# Tuning an antibody against a helical surface of yeast SYT1

A helix-borne phenylalanine sits at the heart of this site on SYT1, an Arf guanine nucleotide exchange factor from Saccharomyces cerevisiae, amid hydrophobic side chains and several aspartates. The binder was an antibody Fv. All structures and binding effects described here were computed, not measured.

Target sequence: SRRSSSIVNALSSFVNLRSSSLSSSRQQHLQQQQQLQQKLDVSLEDLPPVPAPEFSDSCKDFLIKLAPYGKFIGIILTEKDDEFKKNCLNYLLTNCFEFKNDPLDIALRKLLMFLELPKETQQIDRLIMAFSFAYYKAQKSYSKKKGIECPWSNADQVYFIAFSLLMLHTDYFNPNNKSKMTKHDFVDLVHNDKYSGGNEIPMAVLTYFYENVTAK

Starting design: VH: EVQLVQSGAEVKKPGASVKVSCKASGYSFKGAWIHWVRQAPGQGLEWIGGINPSYGTTKYRQKFQGRVTMTADTSTSTVYMELSSLRSEDTAVYYCARETRPTFHGTSPFGMDVWGQGTLVTVSS VL: DVQVTQSPSSLSASVGDRVTITCRSSQSLLYSYGYTYLSWYLHKPGKAPQLLIYEVSNRFSGVPDRFSGSGSGTDFTLTISSLQPEDFATYYCMQSRQLPYTFGQGTKVEIK

Modelled complex:
């Protein structure tokens, strides 16, 4: 419990470096630690074997055990279709990230600043699905608190847009891709989709997303 | 309008290979998985596999692993399914179908909304 | 693999009849965001399958009101409230919770 509190504070500072809950000096140290870990070419294979969850572990207990793995926590929690690890990922994204005031492209950038994107498509999908649920819940809760209408219809709509942003980034910055997605292609991809609710997103917002994702 | 148009019927001998094409139009081809489903005479629908055109990632039903190859050509908005070492039980109508909503994994609660017209492959000696 | 089983395998009915087809999954199809990953297809000889119902109960665009879906978890039902001549076909349920996608064995709806 005491160790859990200390590590939750470290995880929150690691993830939410701009939080006002920490002093500027502590925030600077945590940011430097994160930057050093991200700069080092360390792979998950170079780290000690990932501990297995114990029968009595809560999501919080297991996340504390995973804290030394830093940016790889997302990869670890998505490795298999595992209900406990899915719950831990949901716990992490809900309690250690602040999404309520973020446009989706910024929230996604925040996520990927702290968590390495998996290489396997199933793992990417599980991570982005969990992110989209957490983001939607934060946006909906914030909108209710402020007495305004949530701009998102559901978490699945968020997932579709987040997926589209990642696909755009990957397509645009791949040097081997001769047929890059244009602004028109991206807007059409999203706006013509009538089942995920992409057609509900104003074209100006989609244009803004394209410009932000493709900026140098 | 969204369409998937498949190549024409094929007659093959046992042991040969067949390559069926599926050309997409009316939507952003890279955004959605394309699945292949077949129906042998007197049988139900059987999923063969699928491909994500954006990443080239494929998933195959285990019974076809090693005999099926799916590829995508983004410049022509066309996916291909090649089935080798053909047997008489591979005689079937082969359909391509689009996953209704793009995902990294290729699954969604919305099913497959657009289907190709089907390609009859007959394997006979 | 997730198995899905349909009942009945065939049935005979007259125009105007109420028809009910059931689909049972070997495991729950409830998954992310509270969605249940079950869809229904209509398939006529010489034609491509057509999506009728997605996510248990939502009619696909252009599907008449007489088609409805219901169920949860592992047990699902497709109902045709008043059978029309164009409804004589084979109907399939499909789970899309995980790959490989699996179809029920089909239910052939015949006239008379």
């Amino acid at each position: 419990s005491r160790r859990s509190s200390s590590i939750v504070n470290a995880l929150s500072s690691f993830v939410n470096l701009r939080s006002s809950s920490l002093s500027s000096s502590r925030q600077q140290h945590l940011q430097q630690q994160q930057q050093l870990q991200q700069k080092l070419d360390v792979s998950l294979e170079d780290l000690p074997p990932v501990p297995a969850p114990e029968f009595s572990d809560s999501c919080k207990d297991f996340l504390i055990k995973l804290a030394p793995y830093g940016k790889f926590i997302g990869i670890i929690l998505t490795e298999k279709d595992d209900e406990f690890k899915k719950n831990c990922l949901n716990y992490l994204l809900t309690n250690c990230f602040e999404f309520k005031n973020d446009p989706l492209d910024i929230a996604l950038r925040k996520l990927l600043m702290f968590l390495e994107l998996p290489k396997e498509t199933q793992q990417i999908d599980r991570l982005i699905m969990a992110f989209s649920f957490a983001y939607y819940k934060a946006q909906k809760s914030y909108s209710k608190k402020k007495g305004i209408e949530c701009p998102w219809s559901n978490a699945d709509q968020v997932y579709f847009i987040a997926f589209s942003l990642l696909m755009l980034h990957t397509d645009y910055f791949n040097p081997n891709n001769k047929s890059k997605m244009t602004k028109h292609d991206f807007v059409d991809l999203v706006h013509n989709d009538k089942y995920s609710g992409g057609n509900e997103i104003p074209m100006a917002v989609l244009t803004y997303f394209y410009e932000n994702v493709t900026a140098k | 309008e969204v369409q998937l148009v498949q190549s024409g019927a094929e007659v093959k001998k046992p042991g040969a290979s067949v390559k069926v094409s599926c050309k997409a139009s009316g939507y952003s081809f890279k955004g959605a998985w394309i699945h292949w489903v077949r129906q042998a005479p007197g049988q139900g629908l059987e999923w063969i596999g699928g491909i994500n055109p954006s990443y080239g990632t494929t998933k195959y039903r285990q019974k076809f692993q090693g005999r099926v190859t799916m590829t995508a050509d983004t410049s022509t908005s066309t996916v291909y399914m090649e089935l080798s070492s053909l047997r008489s039980e591979d005689t079937a109508v082969y359909y391509c179908a689009r996953e209704t909503r793009p995902t990294f994994h290729g699954t969604s609660p919305f099913g497959m909304d657009v289907w190709g017209q089907g390609t009859l492959v007959t394997v006979s000696s | 693999d997730v198995q899905v089983t349909q009942s009945p395998s065939s049935l005979s009915a007259s125009v105007g009849d109420r028809v009910t087809i059931t689909c049972r999954s070997s495991q729950s199809l409830l998954y992310s965001y509270g969605y249940t990953y079950l869809s229904w297809y209509l398939h006529k000889p010489g034609k491509a399958p057509q999506l009728l119902i997605y996510e248990v109960s939502n009619r696909f665009s252009g599907v008449p009101d007489r088609f409805s879906g219901s169920g949860s978890g592992t047990d699902f039902t497709l109902t045709i409230s008043s059978l029309q001549p164009e409804d004589f076909a084979t109907y399939y349920c499909m789970q899309s919770r995980q790959l490989p996608y699996t179809f029920g064995q089909g239910t052939k709806v015949e006239i008379k």

Numbering runs sequentially along each chain. Antibody residues are labelled heavy-chain or light-chain; the partners they touch belong to SYT1.

## 1. Heavy-chain Phe110Asn

In CDR-H3, heavy-chain Phe110 rested against target Asp156. Replacing it with asparagine was predicted to impair binding severely. No reliable pose emerged, so the contacts cannot explain the loss.

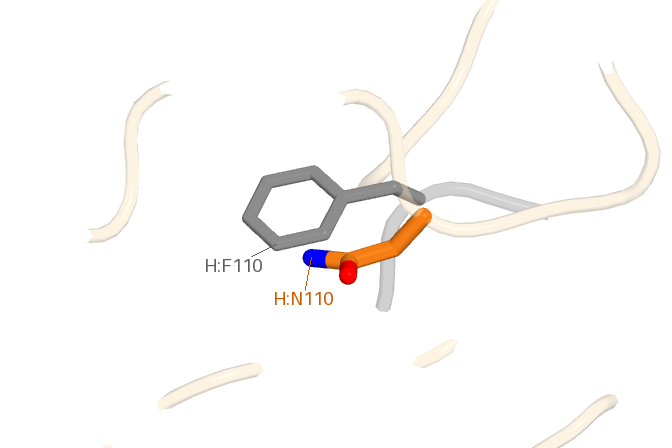
Heavy-chain Phe110Asn, with the old side chain (gray) overlaid on the new (orange) and no target residue (otherwise blue) near enough to draw. Each close-up shows one of several predicted models, with close polar atoms joined by dashes; a bond that most other predictions lack is treated as absent in the text.

## 2. Light-chain Arg97His

Light-chain Arg97 in CDR-L3 formed a salt bridge with target Asp81. Histidine was predicted to impair binding greatly. The complex could not be modelled confidently, but a shorter, mostly neutral side chain would plausibly lose that charge pair.

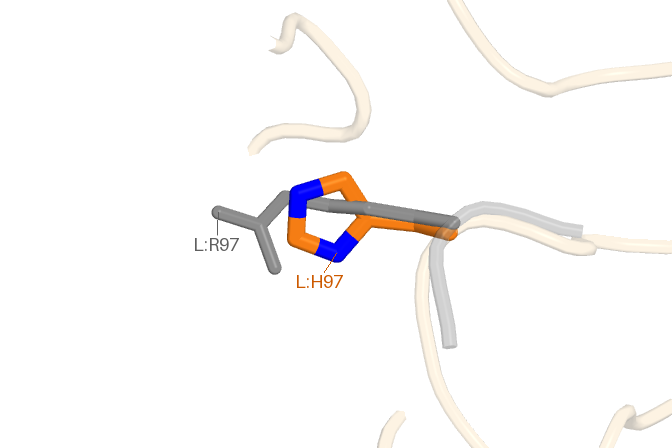
Light-chain Arg97His, with the old binder overlaid on the new pose and no target residue near enough to draw.

## 3. Heavy-chain Tyr55Trp

Heavy-chain Tyr55 in CDR-H2 lay against target Thr170. Tryptophan was predicted to improve binding greatly, making this the best design so far. It hydrogen-bonded to Thr170 and reached Ile7, Phe163 and Met167. The larger ring probably covered this hydrophobic patch more fully while still offering a hydrogen-bond donor.

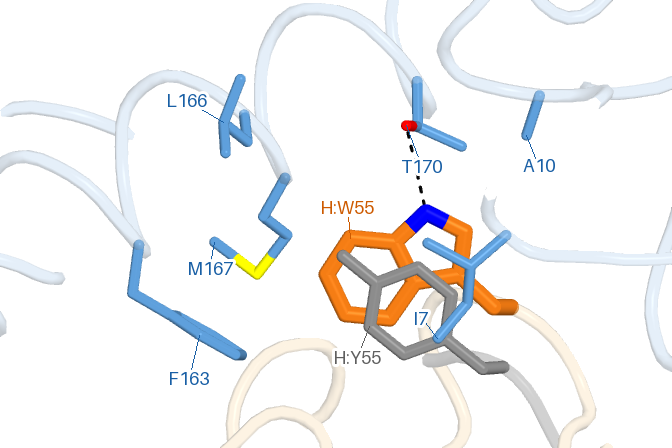
Heavy-chain Tyr55Trp with target Ile7, Phe163, Met167 and Thr170.

## 4. Heavy-chain Ala32His and Ser54Trp

Heavy-chain Ala32 in CDR-H1 had no stable partner, while heavy-chain Ser54 in CDR-H2 touched Met167. The pair was predicted to impair binding. Histidine found no partner either. The new tryptophan reached Arg3, Met167, Thr170 and Asp171, but heavy-chain Trp55 lost Met167, suggesting that the adjacent rings competed for space.

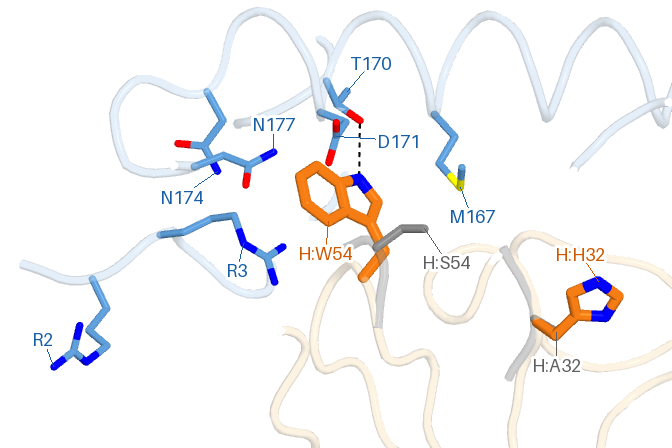
Heavy-chain Ser54Trp and Ala32His with target Arg3, Met167, Thr170 and Asp171.

## 5. Heavy-chain Ala32Leu and His105Thr

This variant changed the unengaged heavy-chain Ala32 along with heavy-chain His105 in CDR-H3, which hydrogen-bonded to Thr121, Gln122 and Asp125. Predicted binding stayed about level, and neither substitution was kept. Leucine made no lasting contact, while threonine still lay against Gln122 and Asp125, hinting that histidine's hydrogen bonds were dispensable.

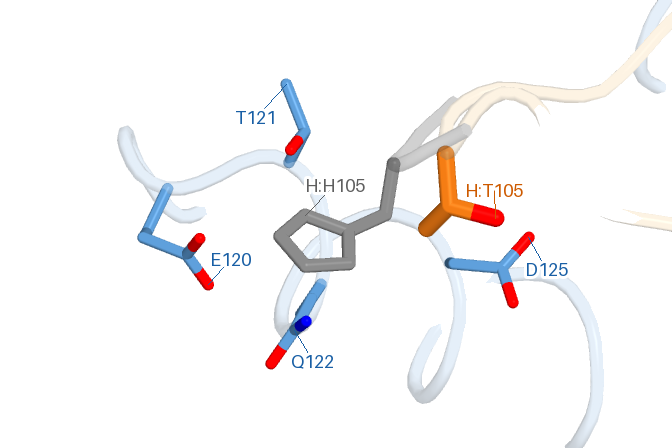
Heavy-chain His105Thr with target Thr121, Gln122 and Asp125.

## 6. Heavy-chain Gly31Tyr and Gly56Ile

Heavy-chain Gly31 in CDR-H1 grazed Phe163 and Met167, and heavy-chain Gly56 in CDR-H2 had no regular partner. The substitutions left predicted binding essentially unchanged and were dropped. Tyrosine reached Met167, Met181 and Leu189, and isoleucine met Arg3. However, the pose shifted and heavy-chain Trp55 lost Phe163, perhaps cancelling the gains.

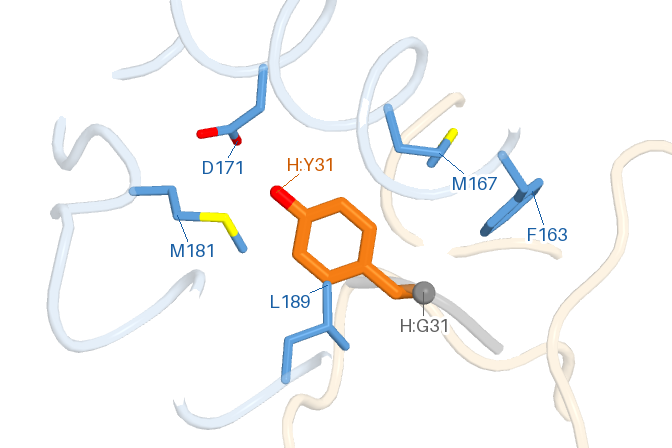
Heavy-chain Gly31Tyr with target Phe163, Met167, Met181 and Leu189.

## 7. Heavy-chain Ser28Thr and Ala32Tyr

In CDR-H1, heavy-chain Ser28 touched Leu189, while heavy-chain Ala32 remained unengaged. This variant was predicted to improve binding and became the best design so far. Threonine hydrogen-bonded to Asp188 and the Asp185 backbone, and both new residues contacted Leu189. Either or both may have secured the loop against that target helix.

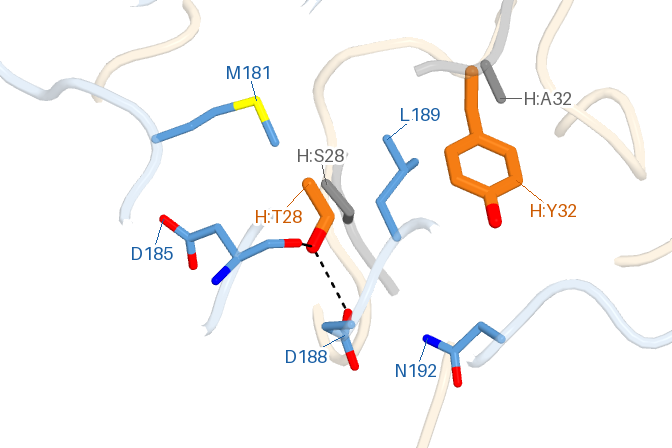
Heavy-chain Ser28Thr and Ala32Tyr with target Asp185, Asp188, Leu189 and Asn192.

## 8. Heavy-chain Lys59Leu, Phe104Tyr and His105Gln

Heavy-chain Lys59 in CDR-H2 paired with Glu120. In CDR-H3, heavy-chain Phe104 nestled among Ile124, Asp125, Ile128, Tyr159, Phe163 and Leu166, while heavy-chain His105 engaged Thr121, Gln122 and Asp125. Changing all three was predicted to impair binding sharply. Glutamine hydrogen-bonded to Asp125, but the salt bridge vanished and tyrosine lost Tyr159. The missing charge and a hydroxyl in a greasy pocket were both plausible causes.

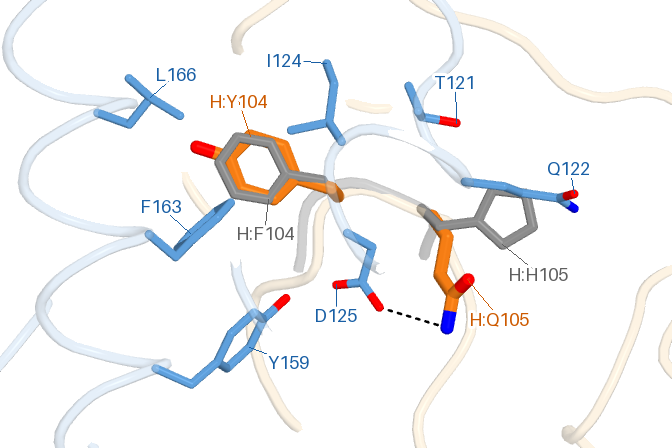
Heavy-chain Phe104Tyr and His105Gln with target Ile124, Asp125, Tyr159 and Phe163.

## 9. Heavy-chain Lys30Tyr and His105Ser, light-chain Tyr35Asn

Heavy-chain Lys30 in CDR-H1 formed a salt bridge with Asp171, heavy-chain His105 held its three polar partners, and light-chain Tyr35 in CDR-L1 hydrogen-bonded to Asp156. With some uncertainty, the variant was predicted to impair binding. The new tyrosine touched Met167, Asp171 and Met181, serine bonded to Gln122 and Asp125, and asparagine scarcely reached Asp156. Losing the charge pair may have contributed.

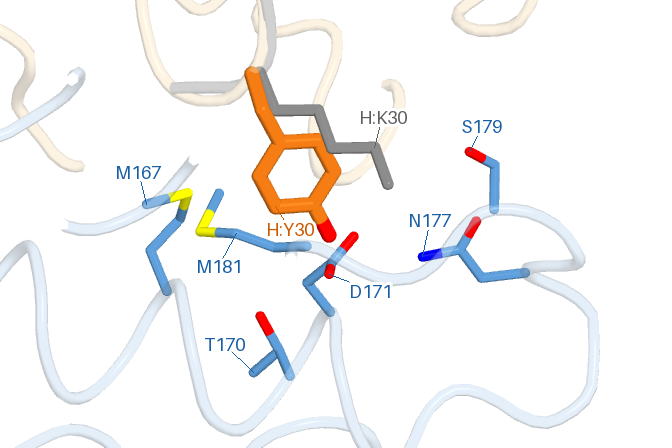
Heavy-chain Lys30Tyr with target Met167, Asp171, Ser179 and Met181.

## 10. Heavy-chain Pro102Phe, Phe104Tyr and His105Ser

Heavy-chain Pro102 in CDR-H3 lay against Phe160 and Phe163, with heavy-chain Phe104 in its pocket and heavy-chain His105 at the polar rim. Together, the substitutions were predicted to impair binding. The new phenylalanine added Ser164 and Met167, but tyrosine retained only Ile124 and Phe163, and serine lost Thr121. The bulkier loop probably seated less well.

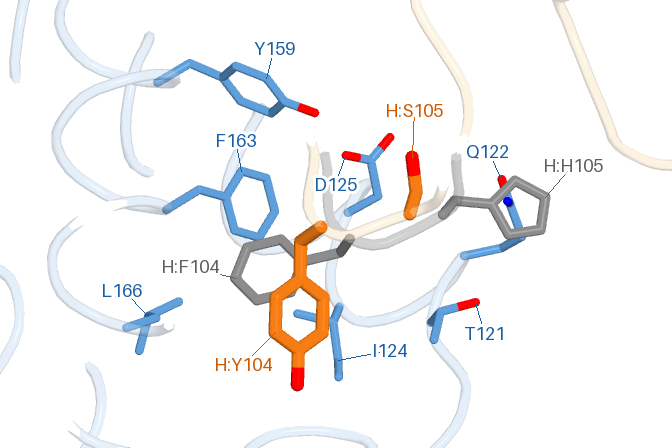
Heavy-chain Phe104Tyr and His105Ser with target Gln122, Ile124, Asp125 and Phe163.

## 11. Heavy-chain His105Asn and Phe110Tyr, light-chain Ser32Tyr

Heavy-chain His105 engaged Thr121, Gln122 and Asp125, heavy-chain Phe110 now leaned on Tyr195, and light-chain Ser32 in CDR-L1 touched Met129. The combination was predicted to improve binding and became the best design so far. Asparagine hydrogen-bonded to Asp125, the heavy-chain tyrosine added a hydrogen bond to Asp156, and the light-chain tyrosine extended to Lys86. Gaining partners while keeping Tyr195 and Met129 may have helped, though no substitution was isolated.

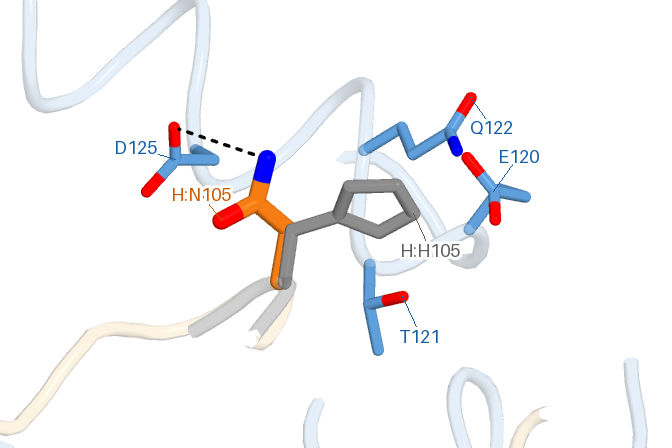
Heavy-chain His105Asn with target Thr121, Gln122 and Asp125.

## 12. Heavy-chain Thr28Tyr, Gly31Val and Tyr110Glu

Heavy-chain Thr28 bonded to Asp185 and Asp188, heavy-chain Gly31 skimmed Phe163 and Met167, and heavy-chain Tyr110 engaged Asp156 and Tyr195. Predicted binding hardly moved, so the variant was set aside. Tyrosine touched Met181 and Asp185 and glutamate kept Tyr195, both without the earlier hydrogen bonds. Valine's packing against Phe163, Met167 and Leu189 may have compensated.

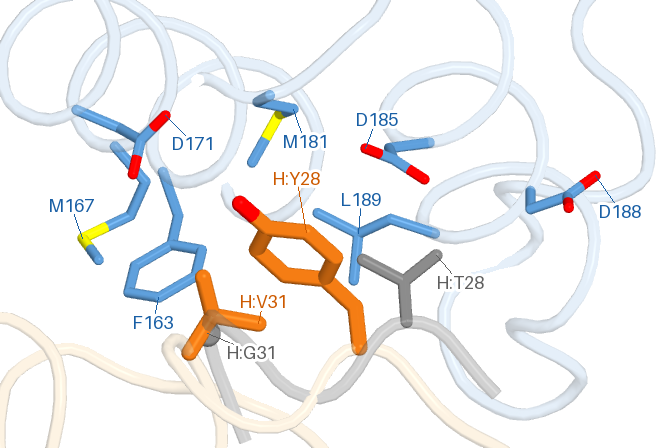
Heavy-chain Thr28Tyr and Gly31Val with target Phe163, Met167, Met181, Asp185 and Leu189.

## 13. Light-chain Tyr35Ser

Light-chain Tyr35 rested against target Asp156. Serine was predicted to leave binding about the same and was not adopted. It made no persistent contact, suggesting that the ring contributed little.

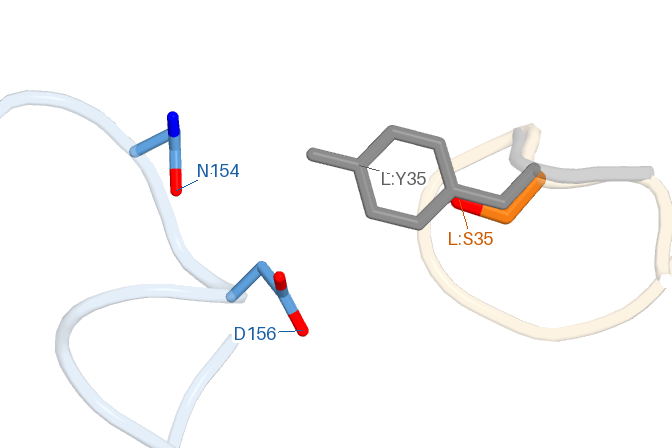
Light-chain Tyr35Ser with target Asn154 and Asp156.

## 14. Heavy-chain Tyr32Leu and Asn105Arg, light-chain Tyr35His

Heavy-chain Tyr32 touched Leu189 and hydrogen-bonded to Asn192, heavy-chain Asn105 bonded to Asp125, and light-chain Tyr35 contacted Asp156. These substitutions were predicted to impair binding severely. Arginine formed a salt bridge with Asp125, but leucine lost both partners and histidine only brushed Asp156. Heavy-chain Arg101 also lost Phe160 and Ser196, so weaker CDR-H1 anchoring or a disturbed CDR-H3 could have been responsible.

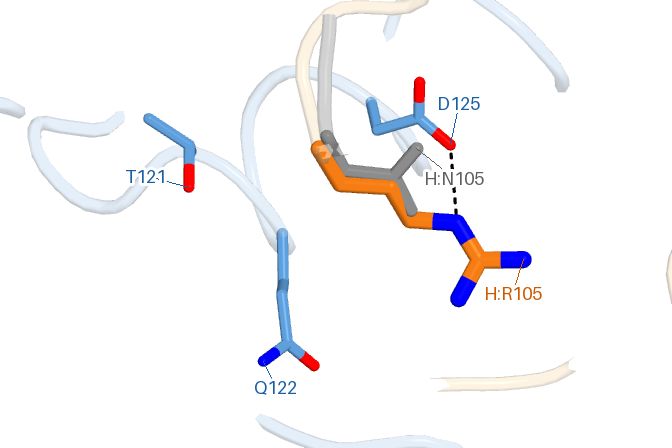
Heavy-chain Asn105Arg with target Thr121, Gln122 and Asp125.

## What the predictions favored

Variant 11 was the overall best, predicted to bind far better than the start. It carried heavy-chain Ser28Thr, Ala32Tyr, Tyr55Trp, His105Asn and Phe110Tyr, plus light-chain Ser32Tyr.

Final design: VH: EVQLVQSGAEVKKPGASVKVSCKASGYTFKGYWIHWVRQAPGQGLEWIGGINPSWGTTKYRQKFQGRVTMTADTSTSTVYMELSSLRSEDTAVYYCARETRPTFNGTSPYGMDVWGQGTLVTVSS VL: DVQVTQSPSSLSASVGDRVTITCRSSQSLLYYYGYTYLSWYLHKPGKAPQLLIYEVSNRFSGVPDRFSGSGSGTDFTLTISSLQPEDFATYYCMQSRQLPYTFGQGTKVEIK

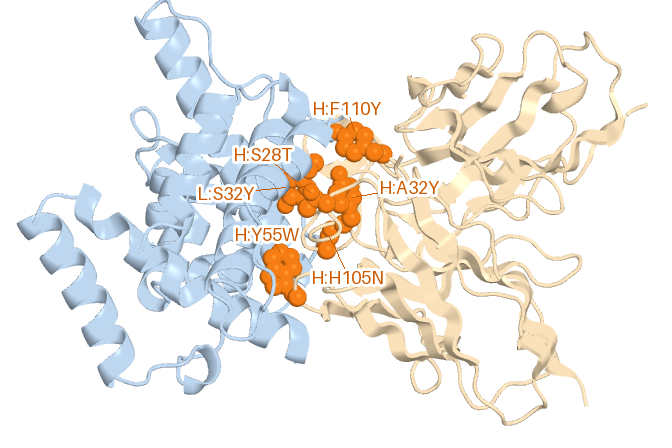
The final complex, with SYT1 pale blue, the antibody pale orange and side chains that differ from the start as orange spheres.

The predictions favored hydrophobic coverage around target Phe163, supplied by heavy-chain Trp55, Pro102 and Phe104. The tryptophan was the only gain traced to a single substitution. Around this core, the best designs matched acids with positive side chains: light-chain Arg97 with Asp81, and heavy-chain Lys30, Lys59 and Arg101 with Asp171, Glu120 and Asp156, respectively.

Neutral hydrogen-bonding residues were favored in combination: heavy-chain Thr28 and Tyr32 near Leu189, and heavy-chain Asn105 and Tyr110 at Asp125 and Asp156, alongside light-chain Tyr32 packing against Met129. Light-chain position 35 tolerated serine.

The clearest substitutions to avoid were heavy-chain Phe110Asn and light-chain Arg97His. Combined variants also argued against tryptophan at heavy-chain position 54, tyrosine at heavy-chain position 104, and trading existing salt bridges for uncharged bulk.